# Mutations at the interface of a minibinder with a NIPSNAP domain-containing protein

## The covered surface

The binder covers a patch of helix, strand and loop on a NIPSNAP domain-containing protein from a Deltaproteobacteria bacterium. The patch has a hydrophobic middle and a polar, partly charged rim. All structures and changes in binding described here are computed, and none is measured.

Target sequence: MIFIAFASFPQAHLKEAATAFLSLKTLPPSIQRRGPYFKIEEGSEIEIITFYEFSADYNDKAKKFLESRYKSFADVPNFSVRIEPRMDMQEALLKLQIKQQ

Starting binder, 70 residues: SWAEILREKIKKILRKIIDKIFDDDDDDDDDDEEKRKLKIILVLLIFVIFEIVDDILIALEALEEEEEEQ

Computed backbone of the complex, before any changes:
Amino acid sequence: MIFIAFASFPQAHLKEAATAFLSLKTLPPSIQRRGPYFKIEEGSEIEIITFYEFSADYNDKAKKFLESRYKSFADVPNFSVRIEPRMDMQEALLKLQIKQQ
Amino acid sequence: SWAEILREKIKKILRKIIDKIFDDDDDDDDDDEEKRKLKIILVLLIFVIFEIVDDILIALEALEEEEEEQ
């Protein structure tokens, strides 16, 4: 299982976002990060997608840790984040009762 | 741990760079789109650099633990 974090903040608050980013808690070794990946368009908020991979038995701890980690951005005006779970292929096949070949 | 101490020192350096980026041209930047784009680029580079440093420090700490157990 993975979590995908969809974050955004206004370009006008770029300094505050940069400062908050440096205050992020270090990820534990059990969580592997891919990204961040950015979408930057004139007149739009800066959008960031980050992937967090971990073993399935770490799911509840991983979510609580990531929620705590993103609280570093609480003082960034109009910052938003949602953390969504995604199944890997093996998990999806098991959910559909289809063995991975 | 030494990695945490080094990470905090790197954070301090990057924090000073951020402050410098935003303190030099407050009034002029409102009228110059190219300067605004440069600030975004510089901040994104800082994000990437810090994530790479964090990944390297975690990897080096893990290798050191393996060597100590031998």

A target helix presents Leu14, Lys15, Ala18, Thr19, Phe21 and Leu22. Strands contribute Arg33 and Phe38, and loops add Gln11, Leu24, Thr26, Ile40 and Glu42. The binder meets this surface with its first and third helices. Each variant is made from, and compared with, the best design so far, called the reference.

## K11R

Predicted binding after K11R is about the same. Binder Lys11, in the first helix, lies against target Leu22 and hydrogen-bonds to its backbone. Arginine, also long and positively charged, does both jobs too. The starting design remains the reference.

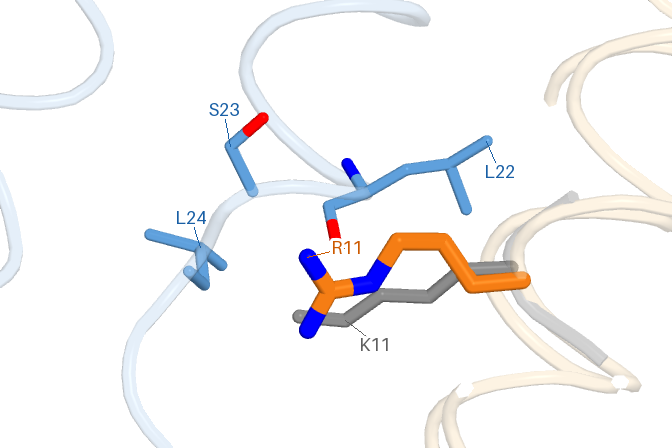
K11R near target Leu22, Ser23 and Leu24, with the old side chain in gray, the new one in orange and target residues in blue. Here and below, any dashes link polar atoms that lie close in one sampled model; the text goes by what most predictions agree on, which may be fewer bonds.

## R7K/D55N

The R7K/D55N variant is predicted to bind about as tightly as the reference. In the first helix, lysine keeps the hydrogen bond from Arg7 to target Thr26, but loses the packing there and the bond to the target Leu24 backbone. In the third helix, Asn55 only grazes target Arg33, with which Asp55 forms a salt bridge. Binder Glu51 also leaves target Phe21. These contacts appear dispensable in this setting, but the variant is not kept.

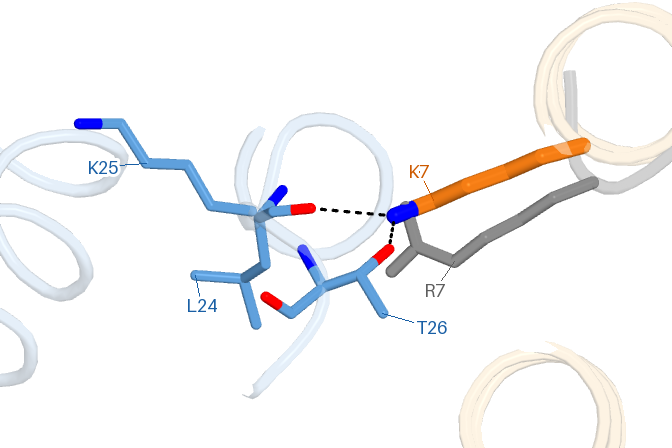
R7K beside target Leu24, Lys25 and Thr26.

## Q70N

With Q70N, modelled binding is essentially unaffected. Neither amide at the binder's C-terminus makes a lasting contact with the target, and Gln70 stays.

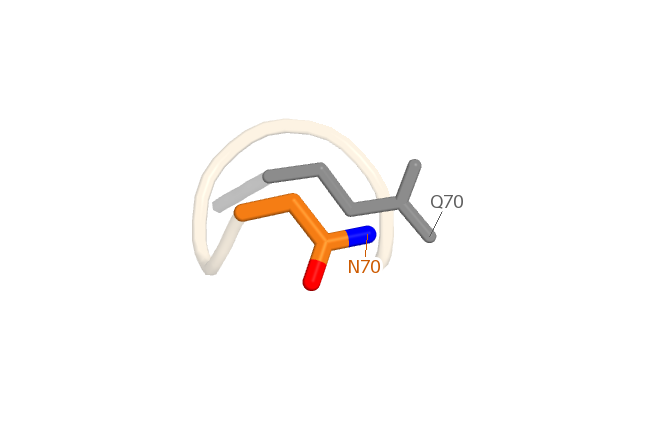
Q70N, with no target residue close enough to be drawn.

## R7L/I18Y

For R7L/I18Y, the predicted effect is strongly unfavorable. The variant cannot be placed reliably on the target, so its contacts are unknown. Leucine cannot form the side-chain hydrogen bonds of binder Arg7, and tyrosine may be too bulky where Ile18, in the first helix, fits against target Ala18 and Leu22. Either could contribute, and both are discarded.

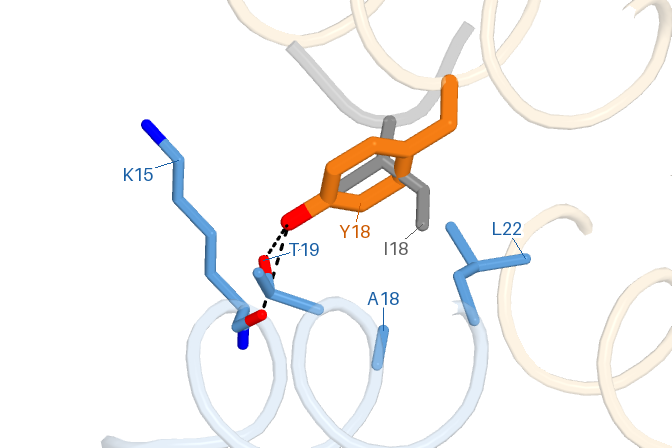
I18Y among target Lys15, Ala18, Thr19 and Leu22.

## F47M/E51N

For F47M/E51N, the computed result is a gain over the reference. Both positions lie in the third helix. Met47 retains the contacts of Phe47 with target Phe21 and Phe38, though not with Ala18. Asn51 still rests against target Phe21 and Arg33, but gives up the salt bridges of Glu51 to target Arg33 and Arg69, a backbone hydrogen bond with Arg33 and contact with Pro36.

A shorter list of contacts does not itself explain a gain. Flexible methionine may fit better between the aromatic rings, or a neutral amide may cost less to shield from water than a carboxylate. The pair is carried forward as the new reference.

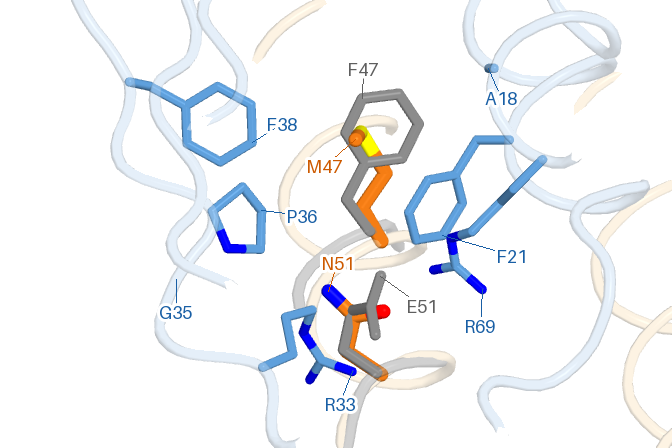
F47M and E51N with target Ala18, Phe21, Arg33, Pro36, Phe38 and Arg69.

## F22E/N51E

Predicted binding after F22E/N51E is far weaker, and no dependable bound arrangement emerges. Binder Phe22, in the first helix, normally covers target Leu14 and Lys15. Glutamate might pair with the lysine, but would be a poor partner for the leucine. The simultaneous return to Glu51 prevents assigning the loss to either site, and the reference stands.

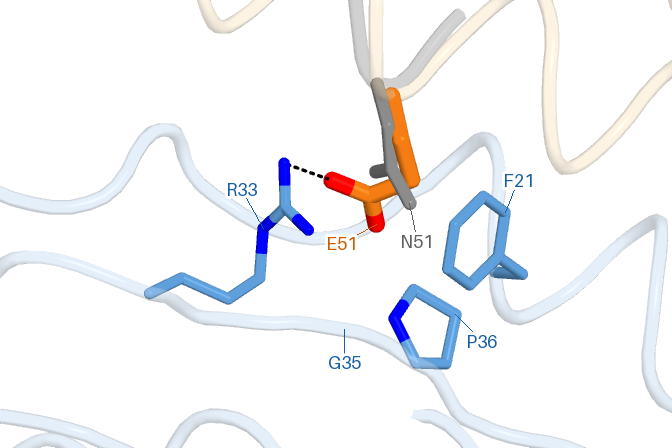
N51E near target Phe21, Arg33, Gly35 and Pro36.

## K11G/F50Y/D55T/I58V

The K11G/F50Y/D55T/I58V variant is expected to bind less tightly than the reference. Tyr50, in the third helix, preserves the contacts of phenylalanine with target Phe21 and Leu22 and adds a hydrogen bond to the Leu22 backbone. Elsewhere the interface thins: Gly11 scarcely reaches target Leu22, Thr55 loses the salt bridge to target Arg33, and Val58 only brushes target Thr26 and Leu27. Binder Asn51 also loses Arg33.

These losses, perhaps with glycine's tendency to destabilize helices, seem to outweigh the new bond. None of the mutations is retained.

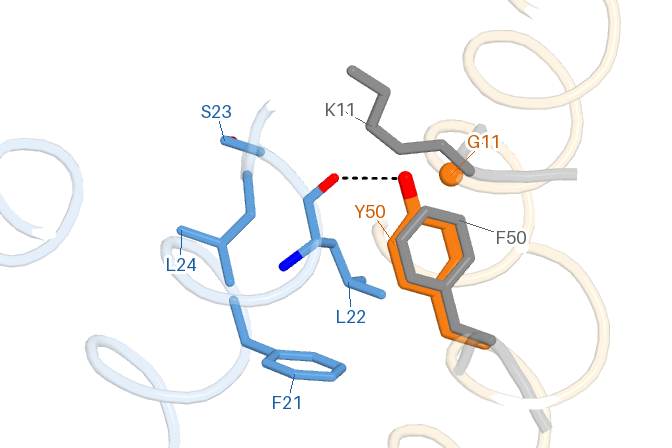
K11G and F50Y around target Phe21, Leu22, Ser23 and Leu24.

## R15L

With R15L, modelled binding improves. Binder Arg15, in the first helix, rests on target Thr19. Leucine keeps that contact and also reaches target Leu22, which binder Ile46 now touches as well. Replacing a charged side chain with a compact nonpolar one plausibly completes the hydrophobic enclosure of Leu22. This variant becomes the reference.

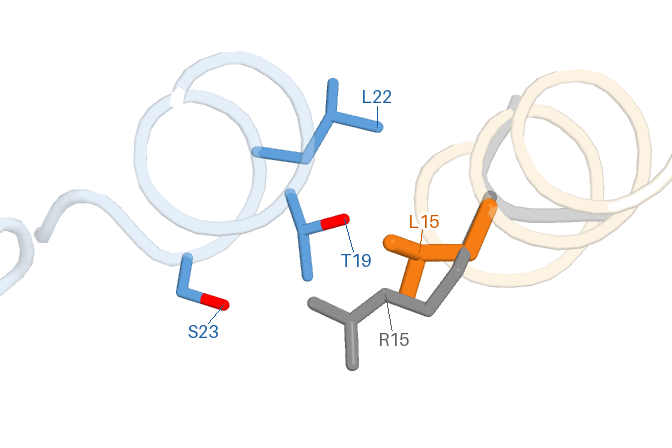
R15L facing target Thr19, Leu22 and Ser23.

## K16R

The predicted effect of K16R is neutral. Although it neighbors binder Leu15, position 16 has no persistent contact with the target as either lysine or arginine. Lys16 is kept.

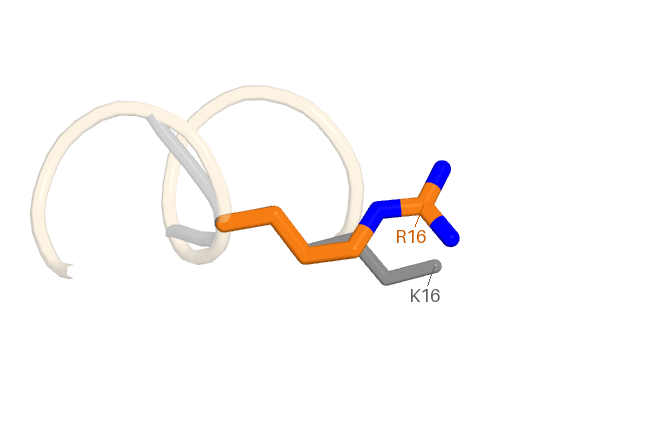
K16R, with no target residue near enough to be shown.

## I58V

For I58V, the computed result is approximate parity with the reference. Binder Ile58 lies against target loop residues Thr26 and Pro29, while the shorter valine only skims Thr26 and Leu27. This edge contact appears to contribute little, which suggests that I58V was not the main liability in K11G/F50Y/D55T/I58V. The reference retains isoleucine.

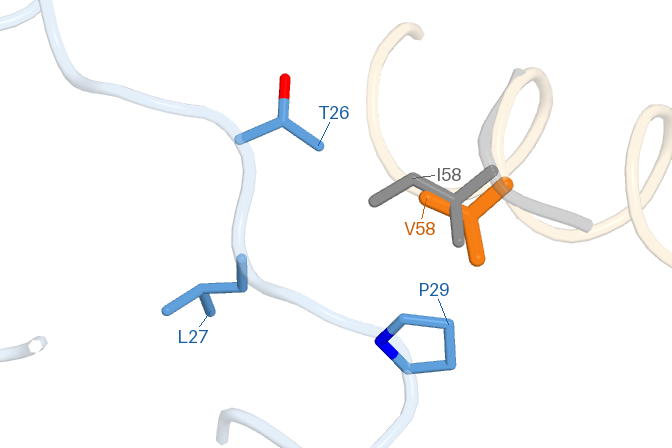
I58V beside target Thr26, Leu27 and Pro29.

## I40F/D55S

Predicted binding after I40F/D55S is much weaker. Binder Ile40, in the third helix, sits against target Leu14 and Ile40, and phenylalanine extends this contact to target Gln11 and Ile46. Ser55 replaces the salt bridge to target Arg33 with a hydrogen bond, and binder Asn51 gains one to the same arginine.

However, binder Ile18, Phe22 and Val43 lose contact with target Leu22, Leu14 and Ala18, respectively. Since the salt bridge was dispensable in R7K/D55N, the likelier cause is the larger ring prying the binder off the target helix, although it is not tested alone. The variant is dropped.

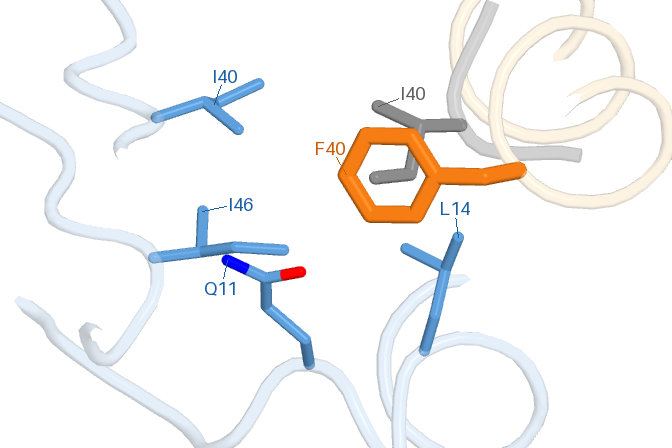
I40F among target Gln11, Leu14, Ile40 and Ile46.

## D19S

The D19S variant is predicted to bind about as well as the reference. Binder Asp19, in the first helix, forms a salt bridge with target Lys15, whereas serine makes no stable contact. Water probably competes well for these charges, leaving little net benefit from pairing them. Asp19 remains.

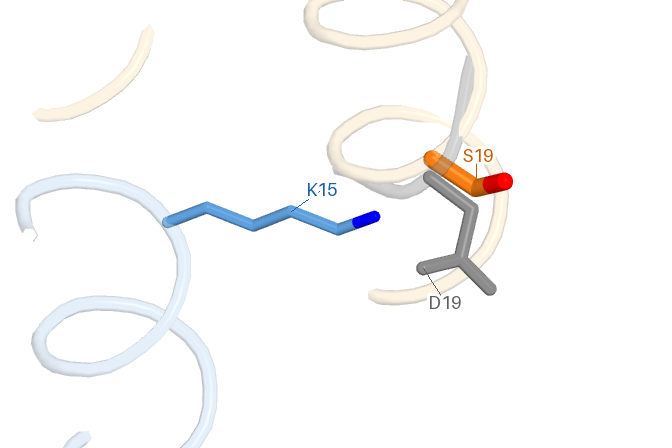
D19S opposite target Lys15.

## L44W/F50V

With L44W/F50V, modelled binding suffers severely, and the binder's placement becomes uncertain. In the reference, binder Leu44 meets target Phe38 and Ile40 from the third helix, while Phe50 spans target Phe21 and Leu22. Tryptophan could crowd the first site, and valine could leave a gap at the second. Their effects cannot be separated, and neither is adopted.

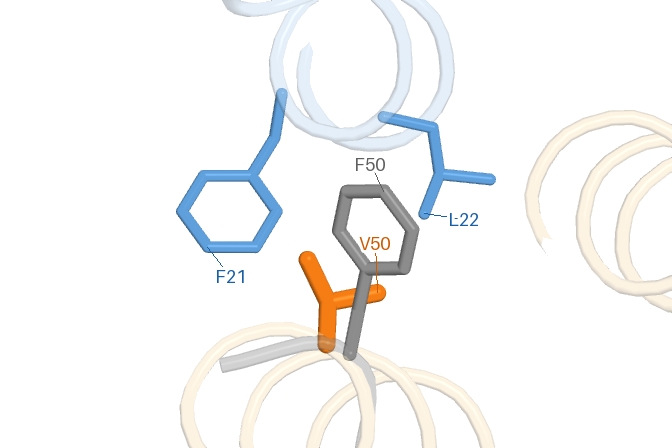
F50V next to target Phe21 and Leu22.

## R7E/L15I/F22L/E33A

For R7E/L15I/F22L/E33A, the predicted effect is highly unfavorable. Glu7 retains only the hydrogen bond to target Thr26. Ile15 keeps target Leu22 but loses Thr19, and Leu22 of the binder keeps target Lys15 but loses Leu14. Ala33, in the third helix, removes a negative charge close to target Glu42 and makes no sustained contact.

Binder Ile18 also separates from target Ala18 and Leu22, and Val43 from target Ala18. Looser packing along the target helix probably overwhelms any relief of charge repulsion. The reference is unchanged.

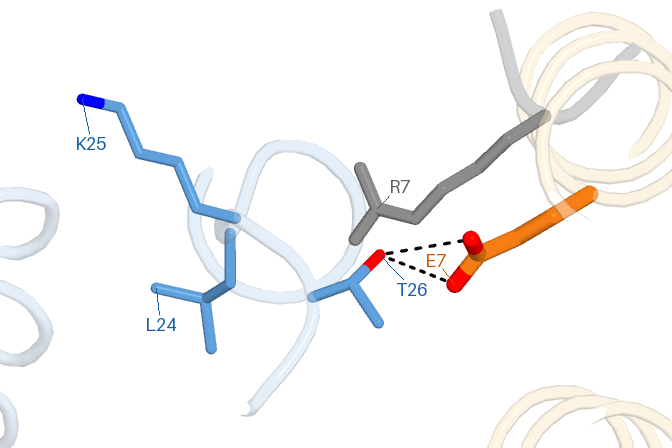
R7E beside target Leu24, Lys25 and Thr26.

## K11R/L44I/I49T/E69N

For K11R/L44I/I49T/E69N, the computed result is stronger binding than the reference. Arg11 stays on target Leu22 but loses the contact that lysine now makes with target Ser23. Ile44 keeps target Phe38 and loses target Ile40. Positions 49 and 69, in the third helix, have no regular contact with the target before or after.

The contacts do not account for the gain. K11R alone was neutral in the starting design, and the other mutations are not isolated. All four pass into the new reference.

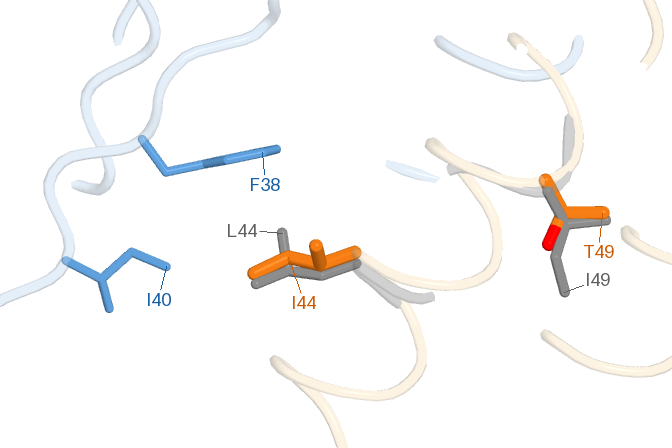
L44I and I49T, with target Phe38 and Ile40.

## E33Y/I46W

Predicted binding after E33Y/I46W is far weaker. Tyr33 replaces the like-charge encounter with target Glu42 by lying against that residue and hydrogen-bonding to its backbone. Binder Arg36 gains packing with target Gln11, and binder Ile40 with target Ile46.

Trp46, however, loses the contact that binder Ile46 makes with target Leu22 from the third helix. The bulky ring may not fit beside this leucine, a cost that gains at the rim would not repay, but neither mutation is examined alone. Both are set aside.

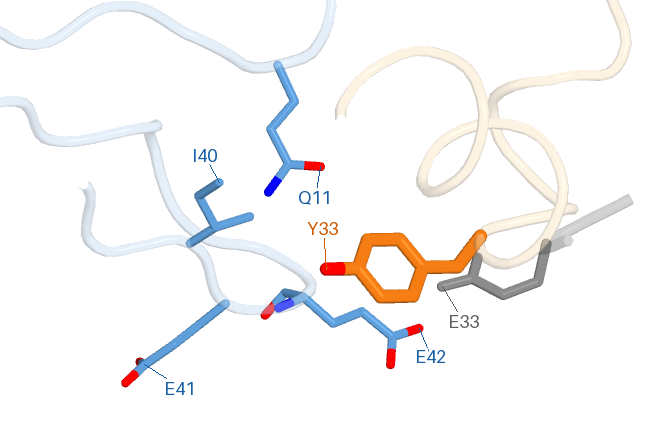
E33Y near target Gln11, Ile40, Glu41 and Glu42.

## L14V/N51E

The L14V/N51E variant is expected to bind much less tightly than the reference. Val14, in the first helix, still touches target Leu22, as leucine does. Glu51 adds a salt bridge to the existing contact with target Arg33 and reaches target Phe21. Yet binder Ile18 and Ile46 lose target Leu22, and Phe50 loses target Phe21.

The smaller valine may undermine the hydrophobic cluster, or glutamate may shift the third helix. Both variants that restore Glu51 fare badly, but each carries another mutation. This one is not kept.

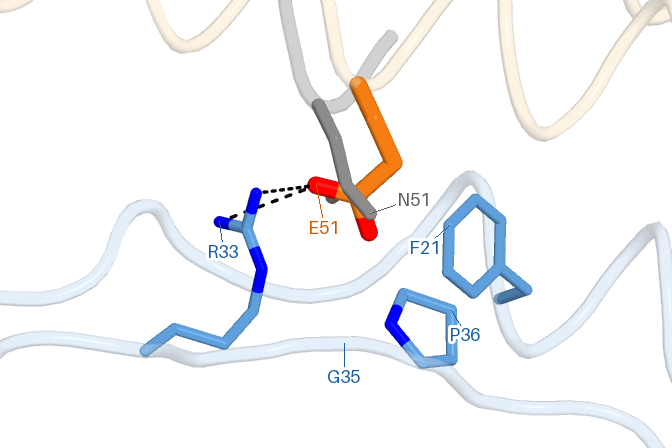
N51E with target Phe21, Arg33, Gly35 and Pro36.

## The resulting design

The best design is the K11R/L44I/I49T/E69N variant, which also inherits F47M/E51N and R15L. It has a confidently modelled interface and is predicted to bind far better than the starting design.

Final binder: SWAEILREKIRKILLKIIDKIFDDDDDDDDDDEEKRKLKIILVILIMVTFNIVDDILIALEALEEEEENQ

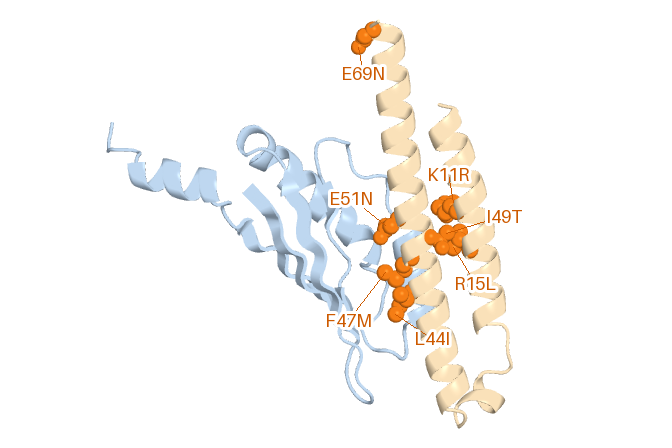
The whole final complex, with the target in pale blue, the binder in pale orange and side chains that differ from the start as orange spheres.

## What the target wants from a binder

The predictions favor close nonpolar packing along the target helix, especially around its Leu22. Binder Leu14, Leu15, Ile18, Ile46, Phe50 and the long side chain of Arg11 surround that residue, and leucine at position 15 is the only gain traced to a single mutation. Binder Phe22, Ile40 and Val43 cover target Leu14. Medium-sized hydrophobic residues, Ile44 and Met47, meet target Phe38, with Met47 and Phe50 also covering Phe21.

At the rim, the favored design has neutral Asn51 against target Arg33, and hydrogen bonds from binder Arg7 and Asp54 to target Thr26 and from Arg36 to target Gln11. The salt bridges from binder Asp19 and Asp55, and the full length of Ile58, appear less important.

The predictions disfavor variants with large aromatics at binder positions 18, 40, 44 or 46, smaller residues at 14, 22 or 50, glycine at 11, or glutamate at 22 or 51, though all of this evidence comes from combined mutations. Above all, they argue against gaining a hydrogen bond or salt bridge at the expense of the hydrophobic center.